Substitutions in a nanobody against a bacterial BolA family transcriptional regulator

Target, a BolA family transcriptional regulator: MKEEIAKEVLEKCNGCYLHITDDSDSHKGHRGVSRHENTHFNVTIVSDTFLNKTKVKRHQYIYDICKPFFERGLHALSLQTLTHLEWKTNG

Starting nanobody, numbered sequentially rather than by an antibody scheme: QVQLVESGGGLVQAGGSLRLSCAASGSIDSSYNLGWYRQAPGKQRELVAAILPGGLIVYADSVKGRFTLSRDNAKNTVYLQMNSLKPEDTAVYYCNVAYSGNYWGQGTQVTVSS

Structure prediction before any mutation:
Amino acid sequence: MKEEIAKEVLEKCNGCYLHITDDSDSHKGHRGVSRHENTHFNVTIVSDTFLNKTKVKRHQYIYDICKPFFERGLHALSLQTLTHLEWKTNG
Amino acid sequence: QVQLVESGGGLVQAGGSLRLSCAASGSIDSSYNLGWYRQAPGKQRELVAAILPGGLIVYADSVKGRFTLSRDNAKNTVYLQMNSLKPEDTAVYYCNVAYSGNYWGQGTQVTVSS
């Protein structure tokens, strides 16, 4: 699922910076009850397609791209959505 | 600033193979997104393949199983091995590197004849 999420984001945000990690085990703890690998992801996206968009609109855009994955067992995306300028000032 | 130089494009018969190379100026470490996009006449530029931080490699559905993306860190070079080429693979192929900036090569033409 991580690979499919990355593919769809890169297709919509041509040439963006994308960093994605699977955080499913951290949220399920260490007891081995993670029946749904690929349930939680941390996603950082740096793209100038976010220019003139509020944080809410940026996140909604990414959630809309990922809608099929929520139907297939994705529970959460933790999003950081930045323009290149914002990334330089926040980094 | 990163400069990118693509090579390896050309004319090939359907079913054939090509290997594209993208050489980058300066060091590119594992923090960068590296990849290939392509643009056919009259179409939007589309993803072909990318390597993300941590080594995750993704492919467009249309090329999965036929194309292989790899990198040589010592040479700051990204390769795209294209096998079983089809006429619909005809496009200008662009190398892309992204991190704090977004950098593109000039493109290399790939033409697949039937």
């Amino acid at each position: 699922m991580k690979e499919e999420i990355a593919k769809e984001v890169l297709e919509k945000c041509n040439g963006c910076y994308l960093h994605i990690t699977d955080d499913s085990d951290s949220h399920k703890g260490h007891r081995g009850v993670s029946r749904h690998e690929n349930t939680h992801f941390n996603v950082t996206i740096v793209s100038d397609t976010f220019l003139n968009k509020t944080k809410v609109k940026r996140h909604q855009y990414i959630y809309d791209i990922c809608k099929p994955f929520f139907e297939r067992g994705l529970h959460a995306l933790s999003l950081q959505t930045l323009t290149h300028l914002e990334w330089k000032t926040n980094g | 600033q990163v400069q990118l130089v693509e090579s390896g494009g050309g004319l090939v018969q359907a079913g054939g193979s090509l290997r594209l190379s993208c050489a980058a100026s300066g060091s590119i470490d594992s923090s960068y997104n590296l990849g290939w996009y392509r643009q056919a006449p009259g179409k939007q530029r589309e993803l072909v393949a990318a390597i993300l931080p941590g080594g995750l490699i993704v492919y467009a559905d249309s090329v999965k199983g036929r194309f292989t993306l790899s990198r040589d860190n010592a040479k700051n070079t990204v390769y795209l091995q294209m096998n079983s080429l089809k006429p619909e693979d005809t496009a200008v192929y662009y190398c892309n590197v992204a991190y704090s900036g977004n950098y593109w090569g000039q493109g290399t033409q790939v033409t697949v004849s039937s």

Every structure and effect reported here came from computational prediction, not measurement.

The predicted change in binding for Y59G/G101D, relative to the starting design, was essentially none. In CDR3, Gly101 had only grazed the target's His84, whereas Asp101 formed a salt bridge with the target's Lys88. Position 59, in CDR2, stayed at the edge of the target's Lys7 with or without its ring. The new charge pair brought no net gain, perhaps because such pairs compete with water. The starting design remained the reference.

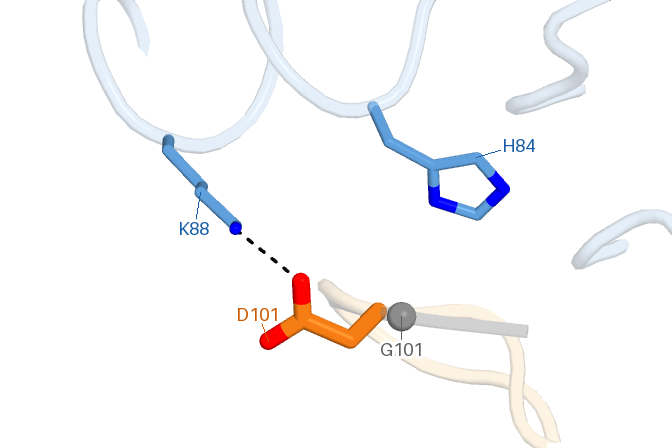
G101D beside target His84 and Lys88, with the old side chain gray, the new one orange and target residues blue. Dashes in these pictures mark polar contacts in a single prediction; the text follows the consensus of the predictions, so the two can differ.

Benchmarked against the reference, the N96A/A98G mutant ranked lower for predicted binding and was dropped. Both positions lie in CDR3. Ala98 had rested against Tyr17 on a target strand, but glycine left only faint contact there, and Ala96 lost the asparagine's light touch on target Gly15. The binder's Ser100 also lost its backbone hydrogen bond to target His84. Reduced packing and a more flexible loop were both plausible causes.

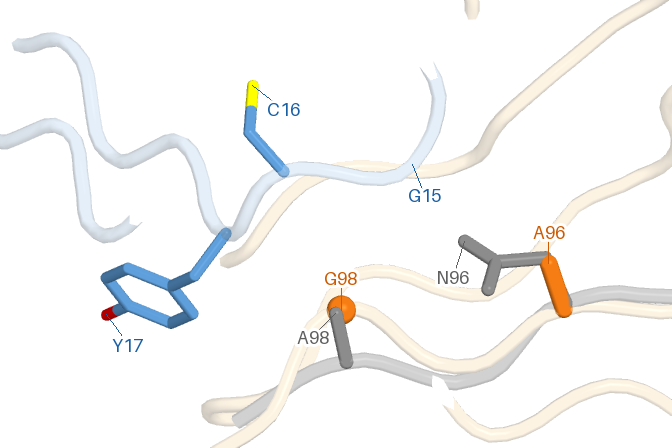
A98G and N96A with target Gly15, Cys16 and Tyr17.

The binder bearing Y59W/G101S was predicted to engage the target about as tightly as the reference did. Ser101 gained a hydrogen bond to target Lys88, while tryptophan at 59 made no more of target Lys7 than tyrosine had. Elsewhere, the binder's Asn96 settled against target Gly15 and its Asn33 drew away from target Leu18. A second polar link to Lys88 had brought no net benefit, and neither substitution was kept.

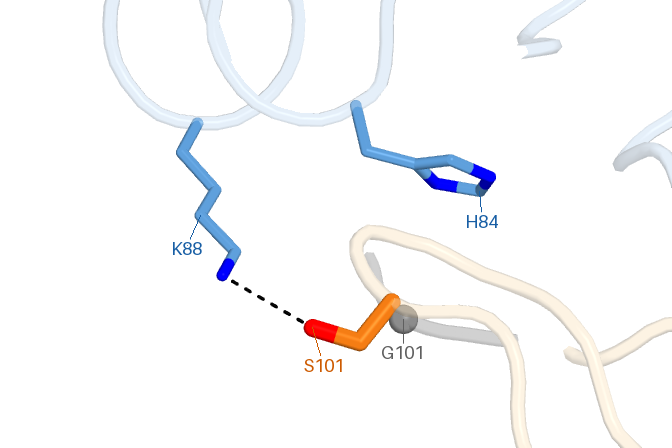
G101S with target His84 and Lys88.

Were L52F/N96G/N102Y adopted, the target would be held far more weakly, according to the prediction. In the reference, Leu52 of CDR2 lay against target Leu18, and Asn102 of CDR3 hydrogen-bonded to the backbone of target Gly15 while contacting His84. The mutant could not be placed reliably on the target, so its contacts were unknown. Two new aromatic rings may have crowded the interface, or Gly96 may have loosened CDR3. The reference was retained.

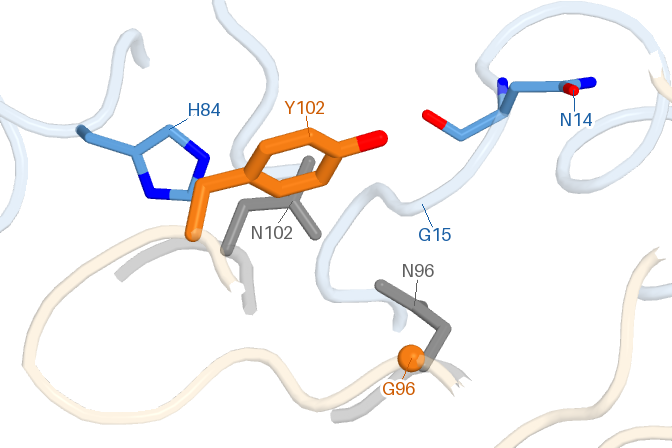
N102Y and N96G laid onto the earlier design's pose, with target Asn14, Gly15 and His84.

Put simply, L34T/A98I/S100A left the modelled binder sticking to the target much as before. Ile98 extended the alanine's contact with target Tyr17 to Gly15 and Cys16, but Ala100 lacked the backbone hydrogen bond that Ser100 had made to target His84. Position 34, in CDR1, made no lasting contact either way. The binder's Asn33, Leu47 and Tyr99 also gave up contacts, which may have offset the extra packing. The set was not carried forward.

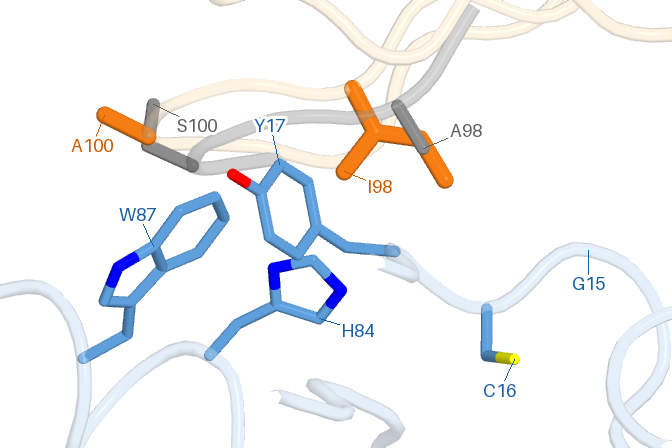
A98I and S100A with target Gly15, Cys16, Tyr17, His84 and Trp87.

The main finding for Y99T/S100D was that it left the predicted interaction about the same. Tyr99 in CDR3 had lain against two target aromatics, Tyr17 and Trp87, which the shorter threonine only brushed. Asp100 exchanged the backbone hydrogen bond to target His84 for contact with Lys88. An acid beside that lysine may have compensated for the missing ring, although the two effects were not separated. The reference stood.

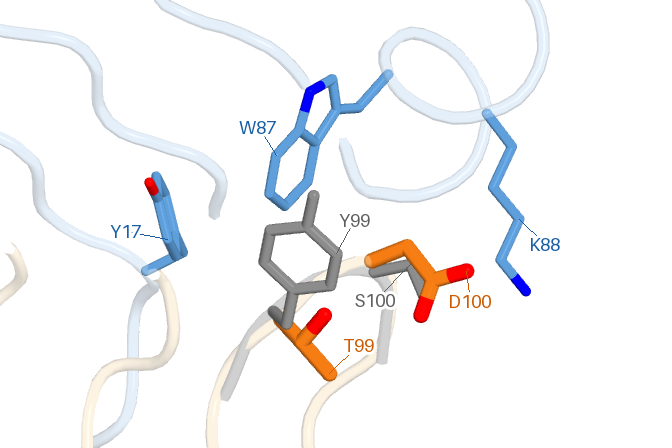
S100D and Y99T with target Tyr17, Trp87 and Lys88.

For N33L/N102L, the computed change in binding was negligible. Each asparagine had hydrogen-bonded to the backbone of a target loop, Asn33 of CDR1 at Cys16 and Asn102 at Gly15. Leucine, similar in size but nonpolar, lost both bonds while preserving the packing, on target Tyr17 and Leu18 from position 33 and on Gly15 and His84 from position 102. Neither bond appeared indispensable, but the mutant offered no advantage and was set aside.

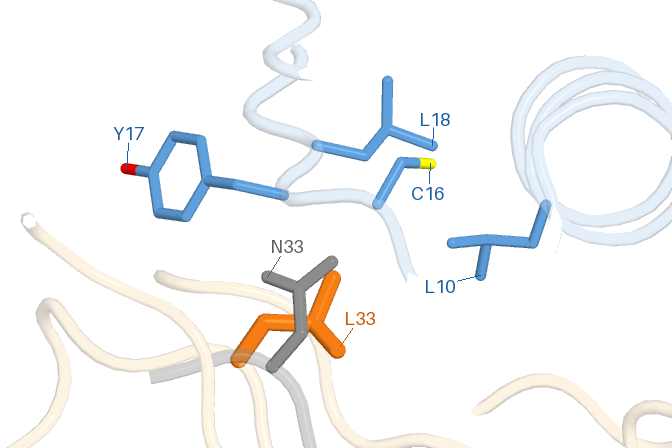
N33L with target Leu10, Cys16, Tyr17 and Leu18.

Compared with the reference, L56F/G101A ranked about equally for predicted binding and was not kept. Phe56 in CDR2 covered the same target helix residues as leucine had, Lys2 and Glu3, and Ala101 stayed as marginal to target His84 as glycine. The binder's framework gained hydrogen bonds through Tyr37 and Arg45, while its Asn33 lost one. The charged end of the helix apparently offered little extra to a larger hydrophobic side chain.

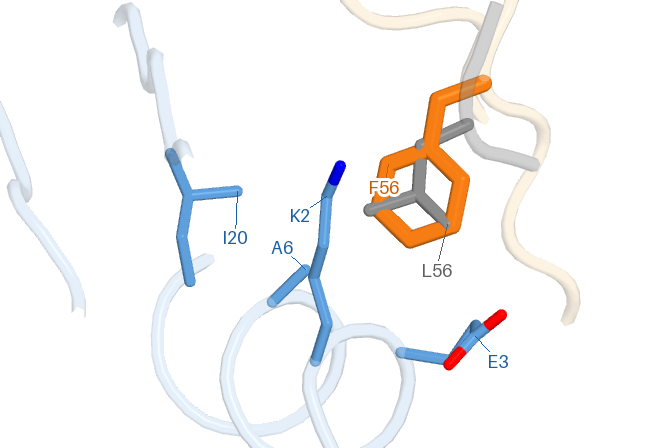
L56F with target Lys2, Glu3, Ala6 and Ile20.

The binder bearing V58A/N102S was predicted to engage the target more tightly than the reference did. Val58 in CDR2 had contacted target Glu3, whereas Ala58 sat against Ala6 and Lys7, a turn further along the helix. The binder's Asp61 added packing to its salt bridge with that lysine. Ser102 kept the hydrogen bond to the target's Gly15 backbone with less bulk. Smaller side chains may have let the surfaces seat more closely, though neither was tested alone. This mutant became the reference.

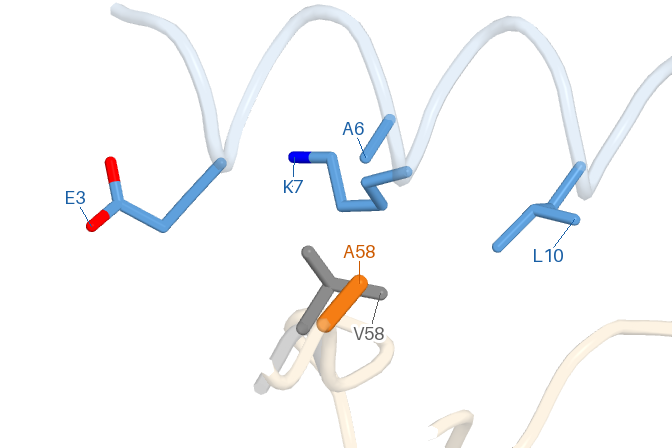
V58A with target Glu3, Ala6, Lys7 and Leu10.

With Y59W/Y99F in place, the target was expected to be held about equally tightly. Phe99 lay against target Tyr17 just as tyrosine had, suggesting that the hydroxyl added little to this contact. Trp59 again remained peripheral to target Lys7. Neither substitution was adopted.

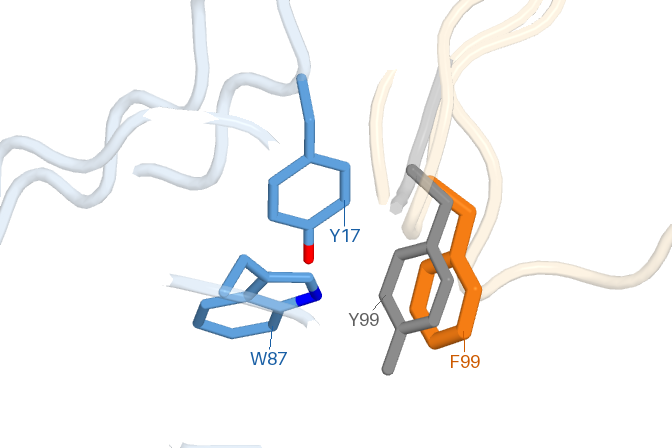
Y99F with target Tyr17 and Trp87.

In short, S31R/L52V/P53N made the binder stick more tightly in the prediction. Pro53 in CDR2 had rested on target Tyr17 and His19, with no ability to donate a hydrogen bond. Asn53 bonded to His19 and to the backbone of Ile20, and lay against both. Val52 preserved the contact with target Leu18, and Arg31 in CDR1, like serine, only skimmed target Tyr17. The new polar bonds to the strand were the likeliest explanation, though they were not isolated. All three substitutions entered the reference.

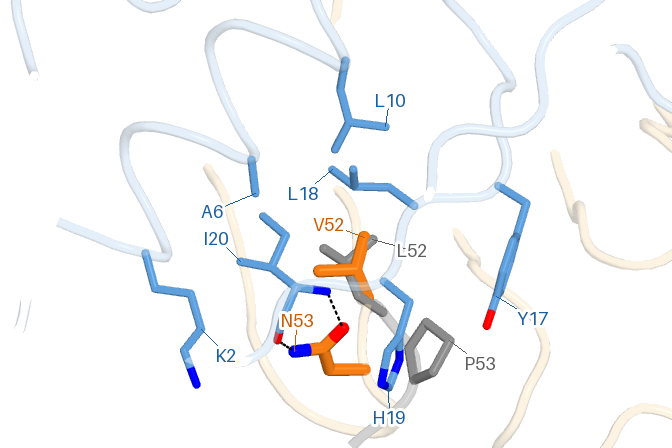
P53N and L52V with target Leu10, Tyr17, Leu18, His19 and Ile20.

The notable thing about A98I/Y99S/G101S was that it greatly weakened the predicted interaction. Ile98 again spread across target Gly15, Cys16 and Tyr17, but Ser99 lost the tyrosine's packing on Tyr17 and Trp87, and Ser101 made only glancing contacts. The binder's Arg31 moved against those two aromatics, while its Tyr37 lost contact with target Gly15. Since A98I and G101S had each been tolerated earlier, suspicion fell on Ser99. Threonine had also been tolerated there alongside Asp100, however, so the cost probably depended on context. The mutant was discarded.

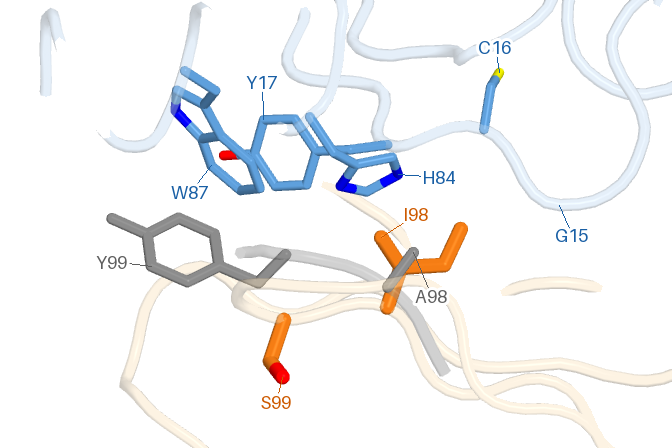
A98I and Y99S with target Gly15, Cys16, Tyr17, His84 and Trp87.

The predicted change in binding for Y59E/A98D/Y99M was a decrease. Asp98 made more contacts than alanine, including hydrogen bonds to target His84 and the Tyr17 backbone. Met99, however, lost the ring's packing on target Tyr17 and Trp87. Glu59 formed no salt bridge with nearby target Lys7, and the binder's Asp61 lost its packing there. The cost of shielding a carboxylate from water, together with the missing ring, may have outweighed the new bonds. The reference was unchanged.

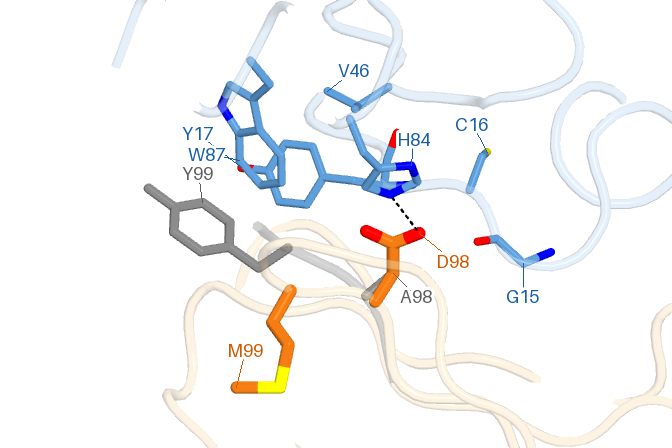
A98D and Y99M with target Cys16, Tyr17, His84 and Trp87.

Set against the reference, N53I/A58T ranked lower for predicted binding and was not retained. Ile53 still touched target His19 but lost the hydrogen bonds to it and to the Ile20 backbone. Thr58 kept the contacts with target Ala6 and Lys7 and added a bond to the Glu3 backbone. The binder's Asp61 and Tyr99 lost packing on target Lys7 and Trp87, respectively. The result fitted a preference for asparagine at 53, for an unbranched residue at 58, or both.

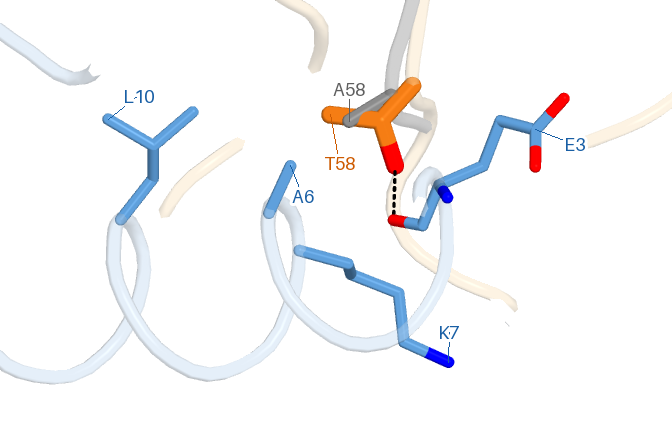
A58T with target Glu3, Ala6, Lys7 and Leu10.

The binder bearing S100G/S102D was predicted to engage the target less tightly than the reference did. Position 100 stayed on the fringe of target His84 and Trp87. Asp102 kept contact with His84 but lost the serine's hydrogen bond to the target's Gly15 backbone. Leucine had forfeited that bond without evident cost, so the added charge, or flexibility from Gly100, seemed a better explanation than the lost bond alone. Both serines stayed in the reference.

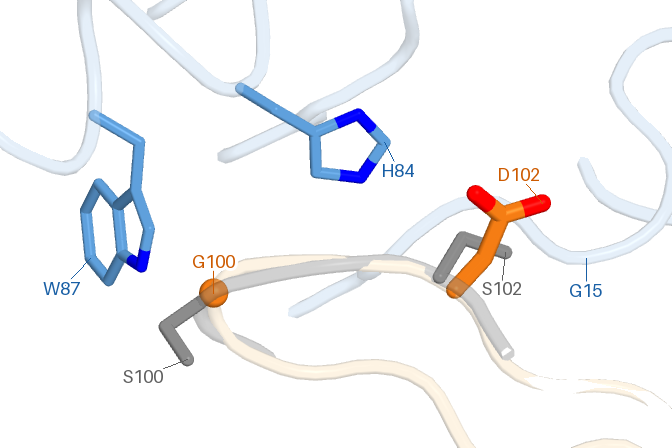
S102D and S100G with target Gly15, His84 and Trp87.

On adopting V52I/S100N, the binder was expected to hold the target more tightly. Valine had contacted target Leu18, and isoleucine, one carbon larger, reached Ile20 as well, although the binder's Asn53 lost its own packing on Ile20. Asn100 only grazed target Lys88, but the neighbouring Tyr99 gained a backbone hydrogen bond to target Trp87. Better filling of the hydrophobic patch and a small CDR3 adjustment could each have contributed. This mutant became the reference.

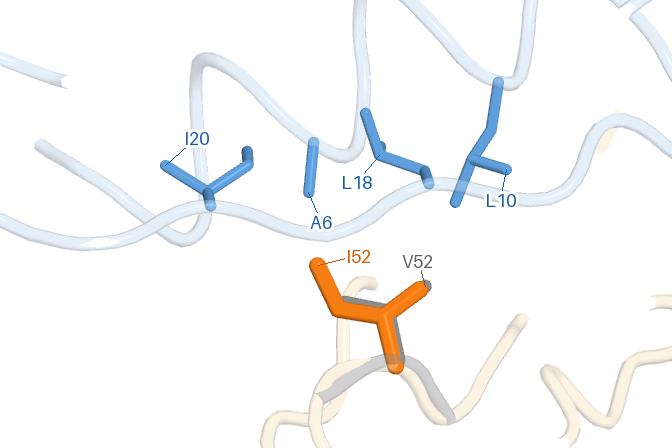
V52I with target Ala6, Leu10, Leu18 and Ile20.

Put plainly, R31L/G101Q made the modelled binder stick less tightly. Leu31 was as marginal to target Tyr17 as arginine had been, and Gln101 only skirted target His84 and Lys88. The binder's Tyr99 lost its backbone hydrogen bond to target Trp87, hinting at a shift in CDR3, but the direct contacts did not explain the decline. Neither substitution was kept.

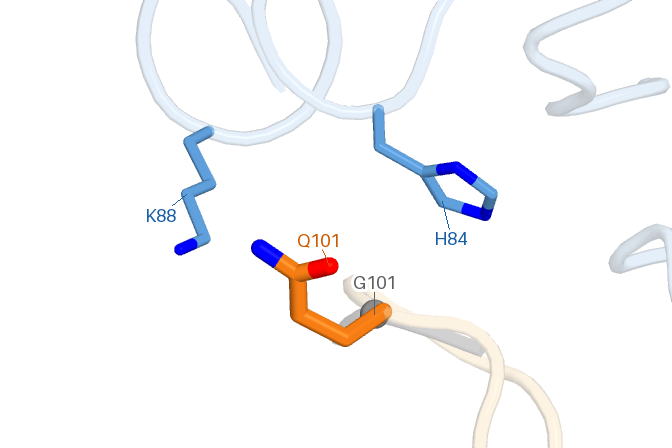
G101Q with target His84 and Lys88.

The upshot of N53T/I57H/N100W was that it weakened the predicted interaction. Thr53 hydrogen-bonded to target Tyr17 in place of the asparagine's bonds to His19 and the Ile20 backbone. His57 in CDR2 stayed peripheral to target Glu3, as isoleucine had. Trp100 gained packing on target Trp87 and Lys88, while the binder's Asp61 lost packing on target Lys7. As with Ile53, losing the asparagine's bonds accompanied a decline, which suggested that they mattered. The reference was retained.

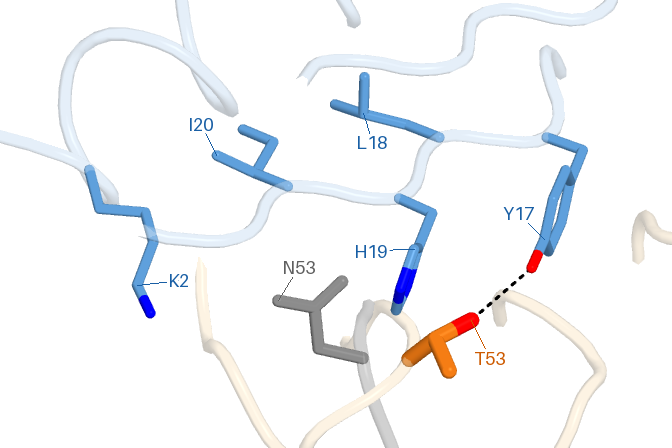
N53T with target Tyr17, Leu18, His19 and Ile20.

The best design overall carried S31R/L52I/P53N/A58 in place of Val58/S100N/N102S, six substitutions accumulated over three accepted mutants. It ranked far above the starting design for predicted binding, and its interface was modelled with confidence.

Final nanobody: QVQLVESGGGLVQAGGSLRLSCAASGSIDSRYNLGWYRQAPGKQRELVAAIINGGLIAYADSVKGRFTLSRDNAKNTVYLQMNSLKPEDTAVYYCNVAYNGSYWGQGTQVTVSS

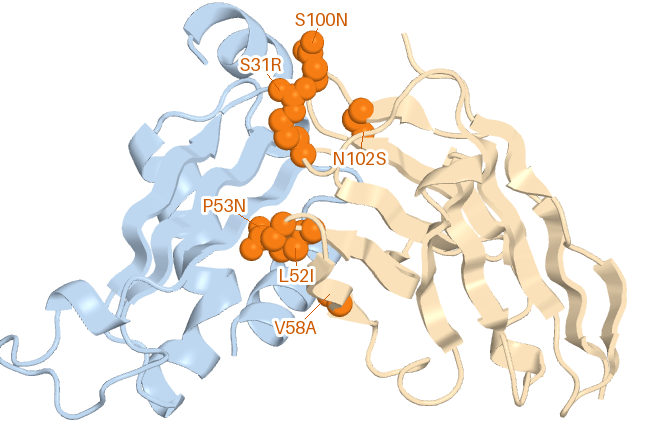
The final complex, with the target pale blue, the binder pale orange and side chains differing from the start as orange spheres.

Taken together, the predictions favored a close fit to the target's first helix, the Asn14 to Cys16 loop and the following strand. In CDR2, they favored a branched aliphatic residue at 52 against target Leu18 and Ile20, asparagine at 53 to bond with His19 and the Ile20 backbone, and a small residue at 58 against Ala6 and Lys7. In CDR3, they favored alanine at 98 and an aromatic ring at 99 against target Tyr17, with Tyr99 also reaching Trp87, and a small neutral hydrogen-bond donor at 102 facing Gly15. The binder's Asn33 lay along the strand. Its framework, never varied, supplied Tyr37, Arg45 and Trp104 around the target loop, and Leu47 and Asp61 on the helix, the latter in a salt bridge with Lys7.

The predictions gave reason to avoid replacing the binder's Asn53, placing acids at 98 or 102, putting serine or methionine at 99, adding glycines to CDR3, or introducing rings at 52 and 102 together. Extra bulk at 56 or 59 and polar links to target Lys88 brought no predicted gain. Because substitutions were always made in groups, these preferences for individual positions remained inferences.